Q: A phenylalanine sits on a strand of this site, just before the target trails off into a tail ending in two glycines. The protein is the molybdopterin synthase sulfur carrier subunit from Pseudomonadota, and the binder is a nanobody.

The target sequence is: MITVLFFAQLRETLGCEQLELEASNILTVAQLQSQLQTRGENWQKALGDERVLVAVNQSMAKPDTPVGDGDEVALFPPVTGG

The starting nanobody is: EVQLVESGGGLVKPGGSLRLSCAASGFTFSDYSAFWFRQAPGKEREFVSAIPDYGMTFYADSVKGRFTISRDNAKNSLYLQMNSLRAEDTAVYYCVTNESYGEELVAYWGQGTLVTVSS

Here is the predicted structure of the unmutated complex.
């Protein structure tokens, strides 16, 4: 299982602070992010932004960063703006 | 008025240490995730570390094991302990926080503090 954590505005917008995904069909951060978007339009809107920050096992990740069983993936809203 | 003021930058030799501070005012700091970003000359701004309003801390690969983010919510302060500094850590370091304002997510950035790692 992959543990997925949502922080800041993402947690509130999605109404979800944590969930677990089966690892069998997920190889990268990009694939994980795409699978999360299939959960509904709120998910697509919130997580479809390329500027969402993603970390794997407490290290900042890129779309092609591998993700596998036992990994912890954290998502944050963009920090652009201000 | 939201303000983020960084301090603690300076010149240090490779292998040395510095501790950066960020004083927050004008909002309830404890309610928000806080971040350190940096920008080296001629480069884009780069994520360094994050500390959510609760839970774990997060780091860029290049600093993990050398840098430690912390916060003191009673003092409205964010810190970055930087150890084993390298020349490639030379950058302006920014304190950043997300704030939700109505339906709009707004990021606030400090003015930055310069860290120079040089022999």
């Amino acid at each position: 299982m992959i543990t997925v954590l949502f922080f800041a505005q993402l947690r509130e917008t999605l109404g979800c602070e944590q969930l677990e995904l089966e690892a069998s069909n997920i190889l990268t951060v990009a694939q994980l992010q795409s699978q999360l978007q299939t959960r509904g339009e709120n998910w697509q809107k919130a997580l479809g932004d390329e500027r969402v920050l993603v970390a794997v096992n407490q290290s900042m990740a890129k779309p092609d960063t591998p993700v596998g069983d036992g990994d912890e993936v954290a998502l944050f809203p963009p920090v652009t703006g201000g | 008025e939201v303000q983020l003021v960084e301090s603690g930058g300076g010149l240090v030799k490779p292998g040395g240490s510095l501790r950066l501070s960020c004083a927050a005012s004008g909002f309830t700091f404890s309610d928000y995730s806080a971040f350190w970003f940096r920008q080296a000359p001629g480069k884009e701004r780069e994520f360094v570390s994050a500390i959510p309003d609760y839970g774990m801390t997060f780091y860029a690969d290049s600093v993990k094991g050398r840098f430690t983010i912390s916060r003191d919510n009673a003092k409205n302060s964010l810190y970055l302990q930087m150890n084993s500094l390298r020349a490639e850590d030379t950058a302006v370091y920014y304190c950043v926080t997300n704030e939700s304002y109505g339906e709009e997510l707004v990021a606030y950035w400090g003015q930055g503090t310069l860290v120079t790692v040089s022999s």

How do they meet?

A: That phenylalanine, target F76, lies against binder F35, P52 and F58. The nanobody's CDR2 also runs along target Q58 to M60, while CDR3 reaches target Q9, P77 and V79. Numbering is sequential along each chain and follows no antibody scheme. All structures and binding effects here come from computation rather than measurement.

Q: The first round mutates the nanobody with S33→R + Y59→E. S33 in CDR1 grazes target A8, and Y59 in CDR2 pairs its backbone with target Q58 and M60. What happens?

A: The pair is predicted to impair binding, so the start remains the working design. The variant cannot be placed reliably on the target, and neither mutation can be blamed alone.

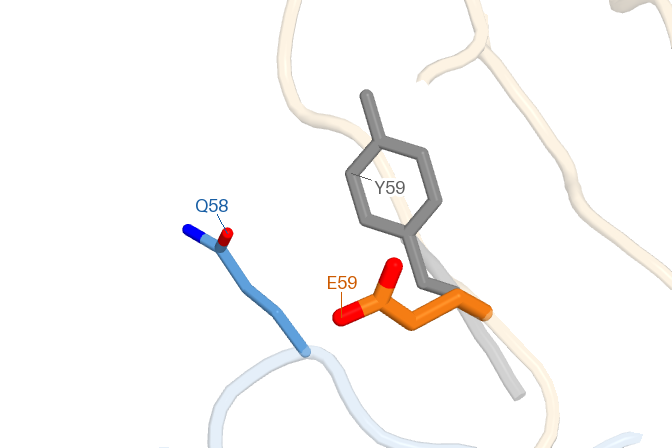
Y59→E near target Q58, with the old side chain gray, the new one orange and the target residue blue. The close-ups each come from a single predicted structure, whose polar contacts are dashed; the text follows the consensus of the predictions, so the two can differ.

Q: What about N98→V in CDR3, where the asparagine only brushes target P77, P78 and V79?

A: It is a poorer predicted binder and is dropped. No dependable pose emerges, so it is only a guess that this spot prefers a polar side chain.

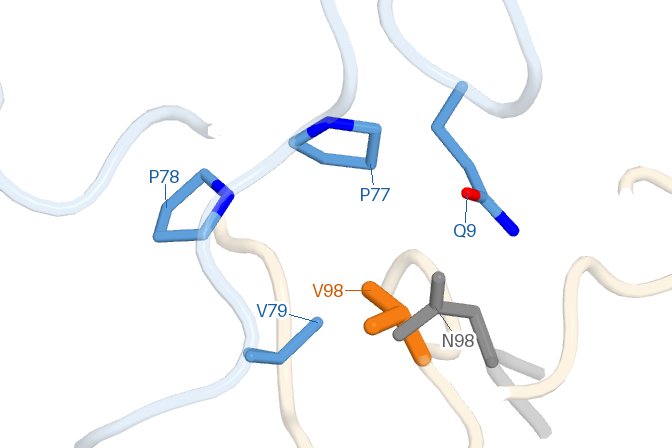
N98→V beside target Q9, P77, P78 and V79.

Q: Binder D53 in CDR2 forms a salt bridge with target R11. How does D53→L fare?

A: Predicted binding is about the same, and the aspartate stays. Leucine finds no lasting contact, and binder Y54 loses its hydrogen bond to target E17. Those polar links apparently add little, perhaps because water competes for them.

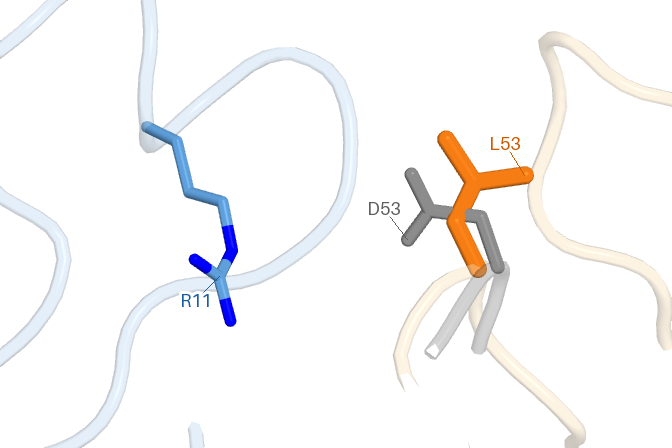
D53→L beside target R11.

Q: And M56→K, at a CDR2 methionine resting against target Q58 and E72?

A: The prediction hardly moves, so the working design is unchanged. Lysine still lies against target Q58 and forms a salt bridge with E72, while binder L105 gains contact with target P78. The charge pair may only repay the cost of shedding water.

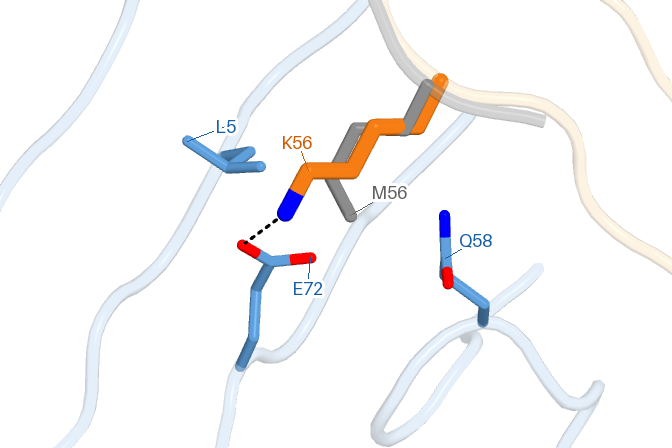
M56→K among target L5, Q58 and E72.

Q: Next is F58→D + A107→F. Binder F58 nestles among target F7, A55, Q58, A74 and F76, and A107 in CDR3 touches target V79. What is the result?

A: This variant is predicted to bind worse and is set aside, with no trustworthy pose to inspect. Putting a charge into a mostly hydrophobic patch is a plausible cause, but the added bulk at 107 could also matter.

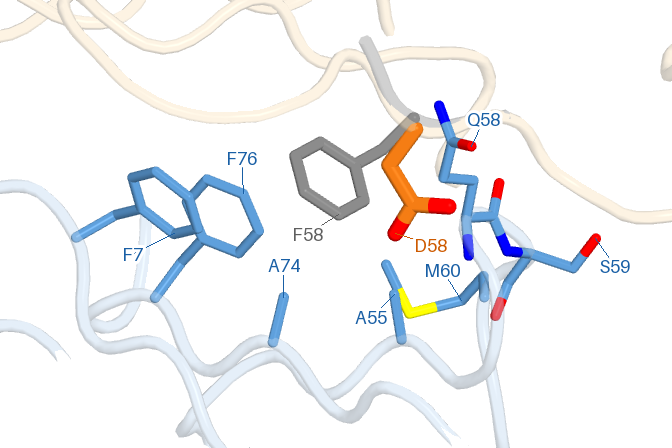
F58→D laid onto the earlier design's pose, among target residues including F7, A55, Q58, A74 and F76.

Q: What of S33→D + N98→Q? The serine lightly touches target A8, and the asparagine skims target P77 to V79.

A: Together they are predicted to improve binding greatly, and both enter the working design. D33 still only grazes target A8, but Q98 hydrogen-bonds to the backbone of target P78. Binder M56 trades target Q58 for F7, and binder K64 settles against target S59. The links from binder D53 to target R11 and from binder Y54 to target E17 disappear. Glutamine's extra carbon may bring its amide within reach of the tail, though this round cannot divide the credit.

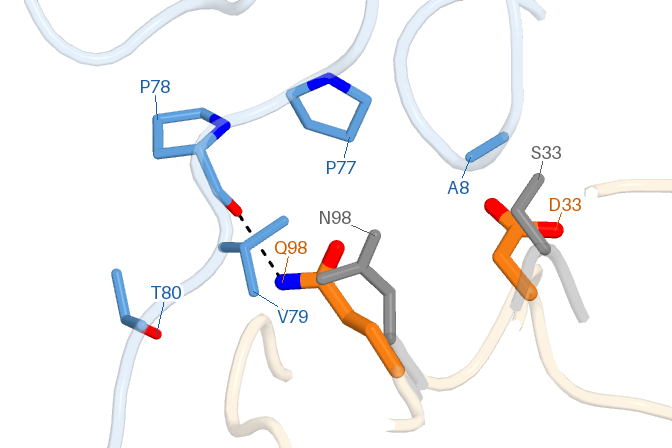
N98→Q and S33→D with target A8 and P77 to T80.

Q: In that design, binder A107 shares a backbone hydrogen bond with target T80. What does A107→N do?

A: The nanobody is predicted to bind far more tightly, and N107 is carried forward. Asparagine hydrogen-bonds to both the backbone and the side chain of target T80. Binder Q98 and L105 also close onto target P77, and binder E103 gains a backbone hydrogen bond with target Q9. An extended tail leaves polar groups exposed, and a small amide seems well suited to pairing with them.

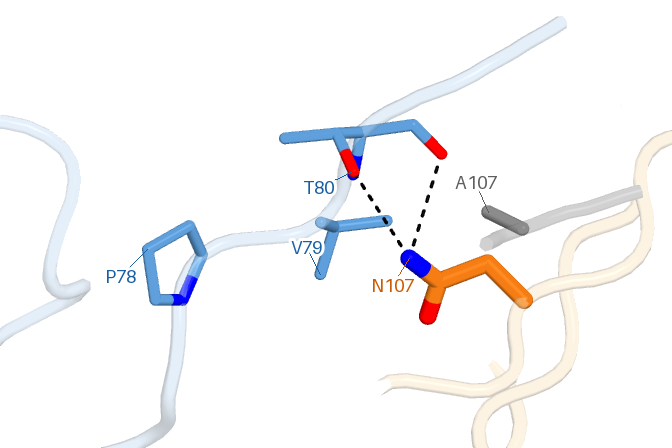
A107→N beside target P78, V79 and T80.

Q: Binder E99 in CDR3 makes only glancing contact with target A8. How does E99→M turn out?

A: It is a much poorer predicted binder, so glutamate stays. Methionine has no stable partner. Binder S100 loses its backbone hydrogen bond with target R11, binder Y101 comes off that arginine, and binder T57 loses its bond to target Q58. New links from binder D53, D61 and S100 to target R11, S59 and Q9, respectively, do not compensate. E99's own contacts don't explain the loss; it may help set the shape of CDR3.

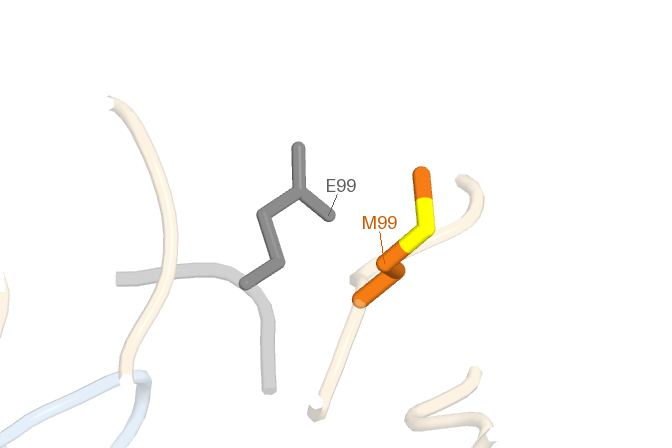
E99→M, with no target residue close enough to be drawn.

Q: By now binder Y54 has no persistent contact with the target. What comes of Y54→S?

A: The mutation is predicted to improve binding and joins the working design. Serine merely brushes target F7, and the other changes are in CDR3. Binder S100 gains a hydrogen bond to target R11 and binder G102 a backbone bond to target E12, while binder Y101 leaves R11 and binder E103 loses its bond to target Q9. Removing an idle ring may let the neighboring loop settle differently.

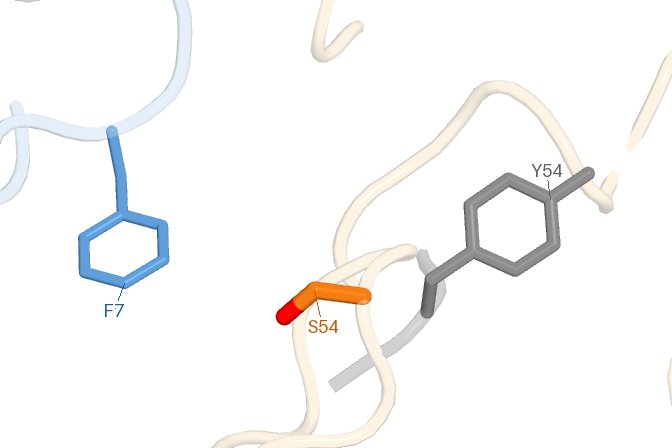
Y54→S near target F7.

Q: Binder S100 now bonds to target R11 through both backbone and side chain. What about S100→A?

A: Predicted binding is essentially unchanged, and serine is retained. Alanine keeps the backbone bond, which suggests the hydroxyl contributes little.

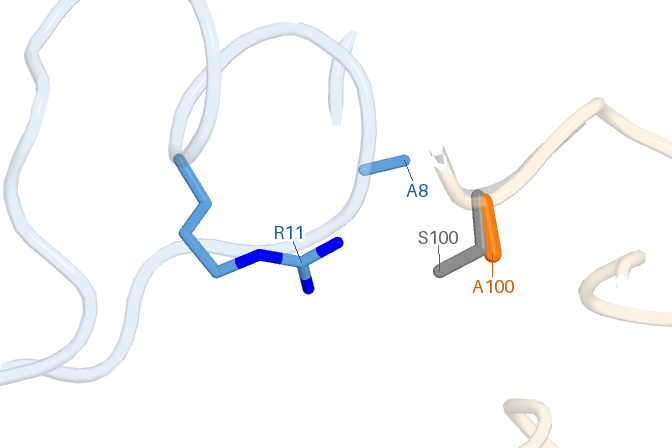
S100→A with target A8 and R11.

Q: And Q98→M, replacing the glutamine that bonds to the backbone of target P78?

A: That variant is predicted to bind more weakly and is not kept. Methionine lies against target A8, P77 and V79 but cannot donate the hydrogen bond. CDR3 also shifts: Y101 and E103 regain their earlier contacts, while S100's side chain releases target R11, and G102 and E103 release target E12. Taken with the valine result, this suggests position 98 needs a polar group more than extra hydrophobic contact.

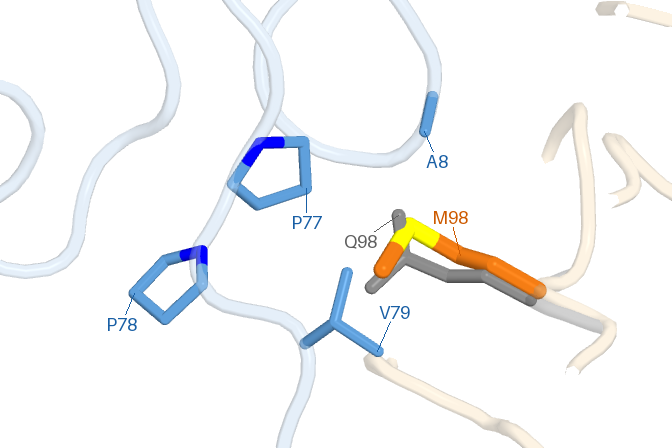
Q98→M among target A8, P77, P78 and V79.

Q: The next round is F58→N, at the binder ring surrounded by target F7, A55, Q58, A74 and F76. How does it compare?

A: It is predicted to bind far worse, so phenylalanine remains. Asparagine reaches only target A55 and Q58, giving up F7, A74 and F76. A small polar side chain probably leaves this hydrophobic patch poorly covered.

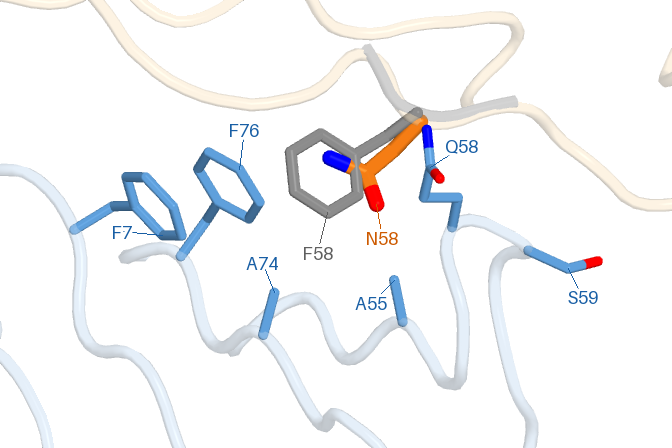
F58→N among target F7, A55, Q58, S59, A74 and F76.

Q: Binder P52 in CDR2 leans on target F7 and F76. What follows from P52→D?

A: Aspartate is predicted to impair binding, and proline stays. The new residue touches target F7 but loses F76. Binder Q98 gains target A8 and binder E103 bonds to target Q9, but CDR3 gives up its contacts with target E12 and a hydrogen bond to R11. A carboxylate likely suits the aromatic surface poorly, and proline's rigidity may also be missed.

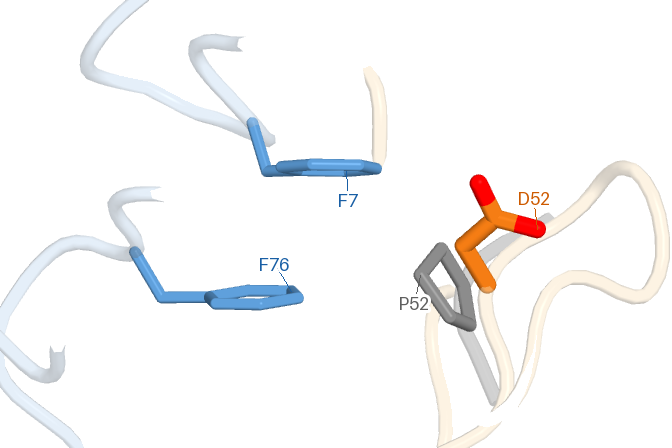
P52→D beside target F7 and F76.

Q: How about D33→I + G102→E? Binder D33 skims target F7 and A8, and G102 has a backbone bond with target E12.

A: Predicted binding stays about level, and neither is adopted. Isoleucine fits against target A8 and F76, but binder F35 loses its contact with F76. E102 lacks the backbone bond and only grazes target Q9 and E12, while binder Y101 returns to target R11. Gains and losses may cancel, though the separate effects are unknown.

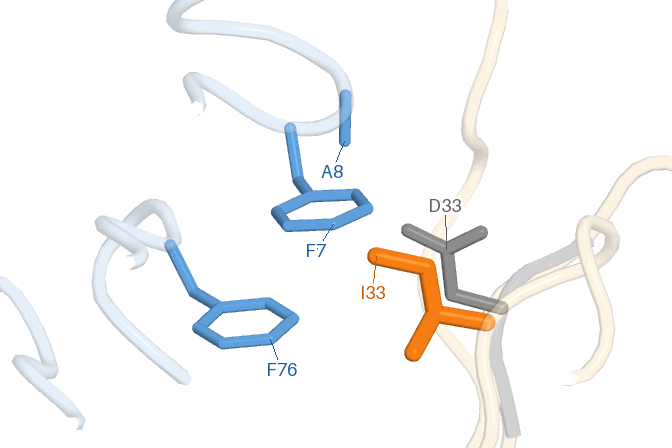
D33→I with target F7, A8 and F76.

Q: In the working design, Y101 sits at the fringe of target R11 and E12. What does Y101→S give?

A: It gives a poorer predicted binder, so tyrosine is kept. Serine just brushes target E12. Binder E103 gains a bond to target Q9, but the S100 side chain loses target R11, and binder G102 and E103 lose target E12. The ring may support the loop conformation that presents its neighbors.

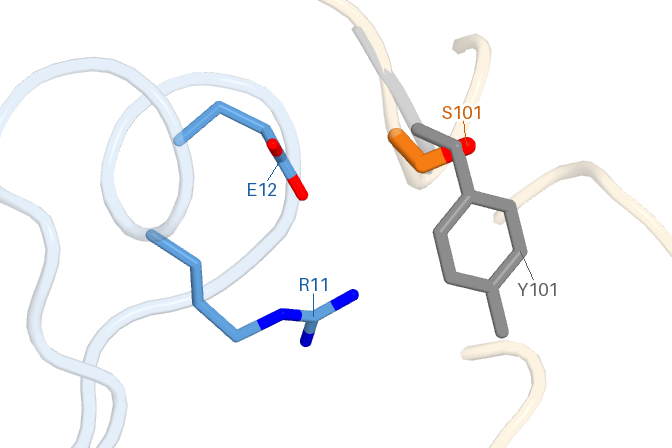
Y101→S near target R11 and E12.

Q: Binder T57 in CDR2 makes a backbone hydrogen bond with target Q58. What happens with T57→V?

A: No real change in binding is predicted, and threonine stays. Valine has a similar shape and keeps the same bond, so the hydroxyl seems dispensable.

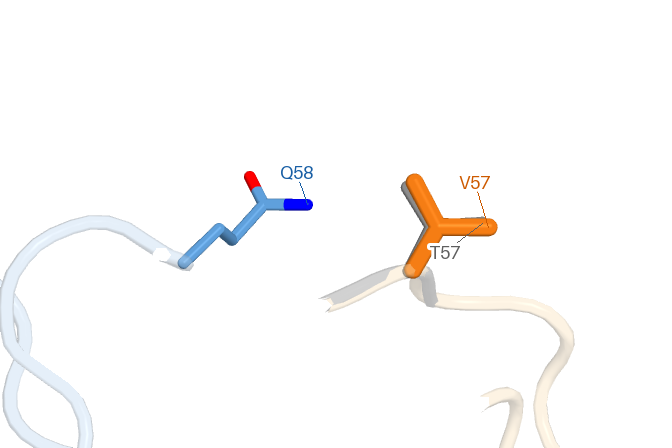
T57→V beside target Q58.

Q: And F58→L, where the binder's phenylalanine again starts against target F7, A55, Q58, A74 and F76?

A: The leucine variant is predicted to bind more weakly and is passed over. It holds target A55, Q58 and F76 but misses F7 and A74. The penalty is smaller than with asparagine, suggesting that hydrophobicity helps but a broad ring is needed to span the patch.

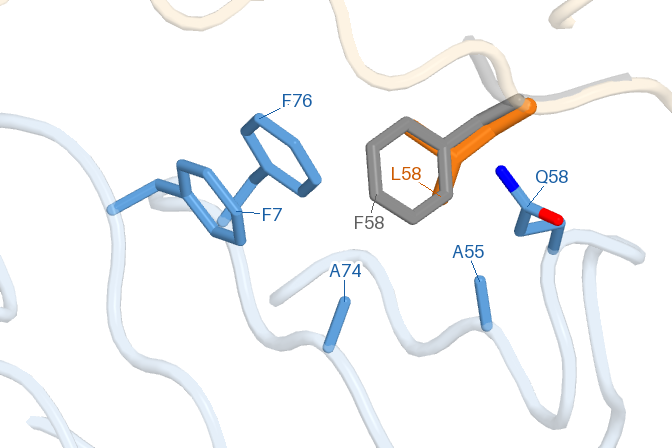
F58→L among target F7, A55, Q58, A74 and F76.

Q: Which design ranks highest overall?

A: The one carrying S33→D + Y54→S + N98→Q + A107→N. It is predicted to bind far better than the start, and its interface is modelled with confidence.

Its sequence is: EVQLVESGGGLVKPGGSLRLSCAASGFTFSDYDAFWFRQAPGKEREFVSAIPDSGMTFYADSVKGRFTISRDNAKNSLYLQMNSLRAEDTAVYYCVTQESYGEELVNYWGQGTLVTVSS

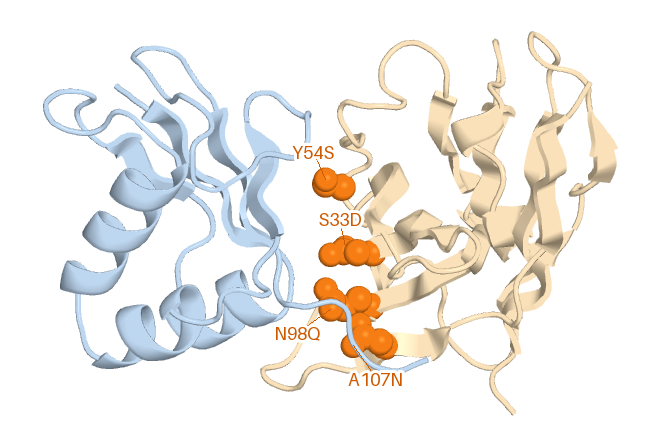
The whole final complex, with the target pale blue, the binder pale orange and the side chains that differ from the start as orange spheres.

Q: So what does this target want from a binder?

A: The predictions favor hydrophobic cover over target F7, A55, A74 and F76, with phenylalanine at binder 58 and proline at 52, and binder F35 alongside. Next to this patch, binder 57 and 59 hold the target's Q58 to M60 loop through backbone hydrogen bonds.

Along the tail, they favor amides: glutamine at binder 98 for the backbone of target P78, and asparagine at binder 107 for target T80. Binder F35, F37 and W109 surround target V79, and binder R45 bonds to the backbone of target G81.

Near target R11 and E12, they favor keeping binder E99 and Y101, which may shape CDR3 despite little direct contact, together with serine over tyrosine at binder 54. Binder positions 53, 56, 57 and 100 tolerate the substitutions tried. The changes to avoid are a smaller or polar residue at 58, aspartate at 52, a hydrophobic replacement at 98 or 99, and trimming the ring from 101.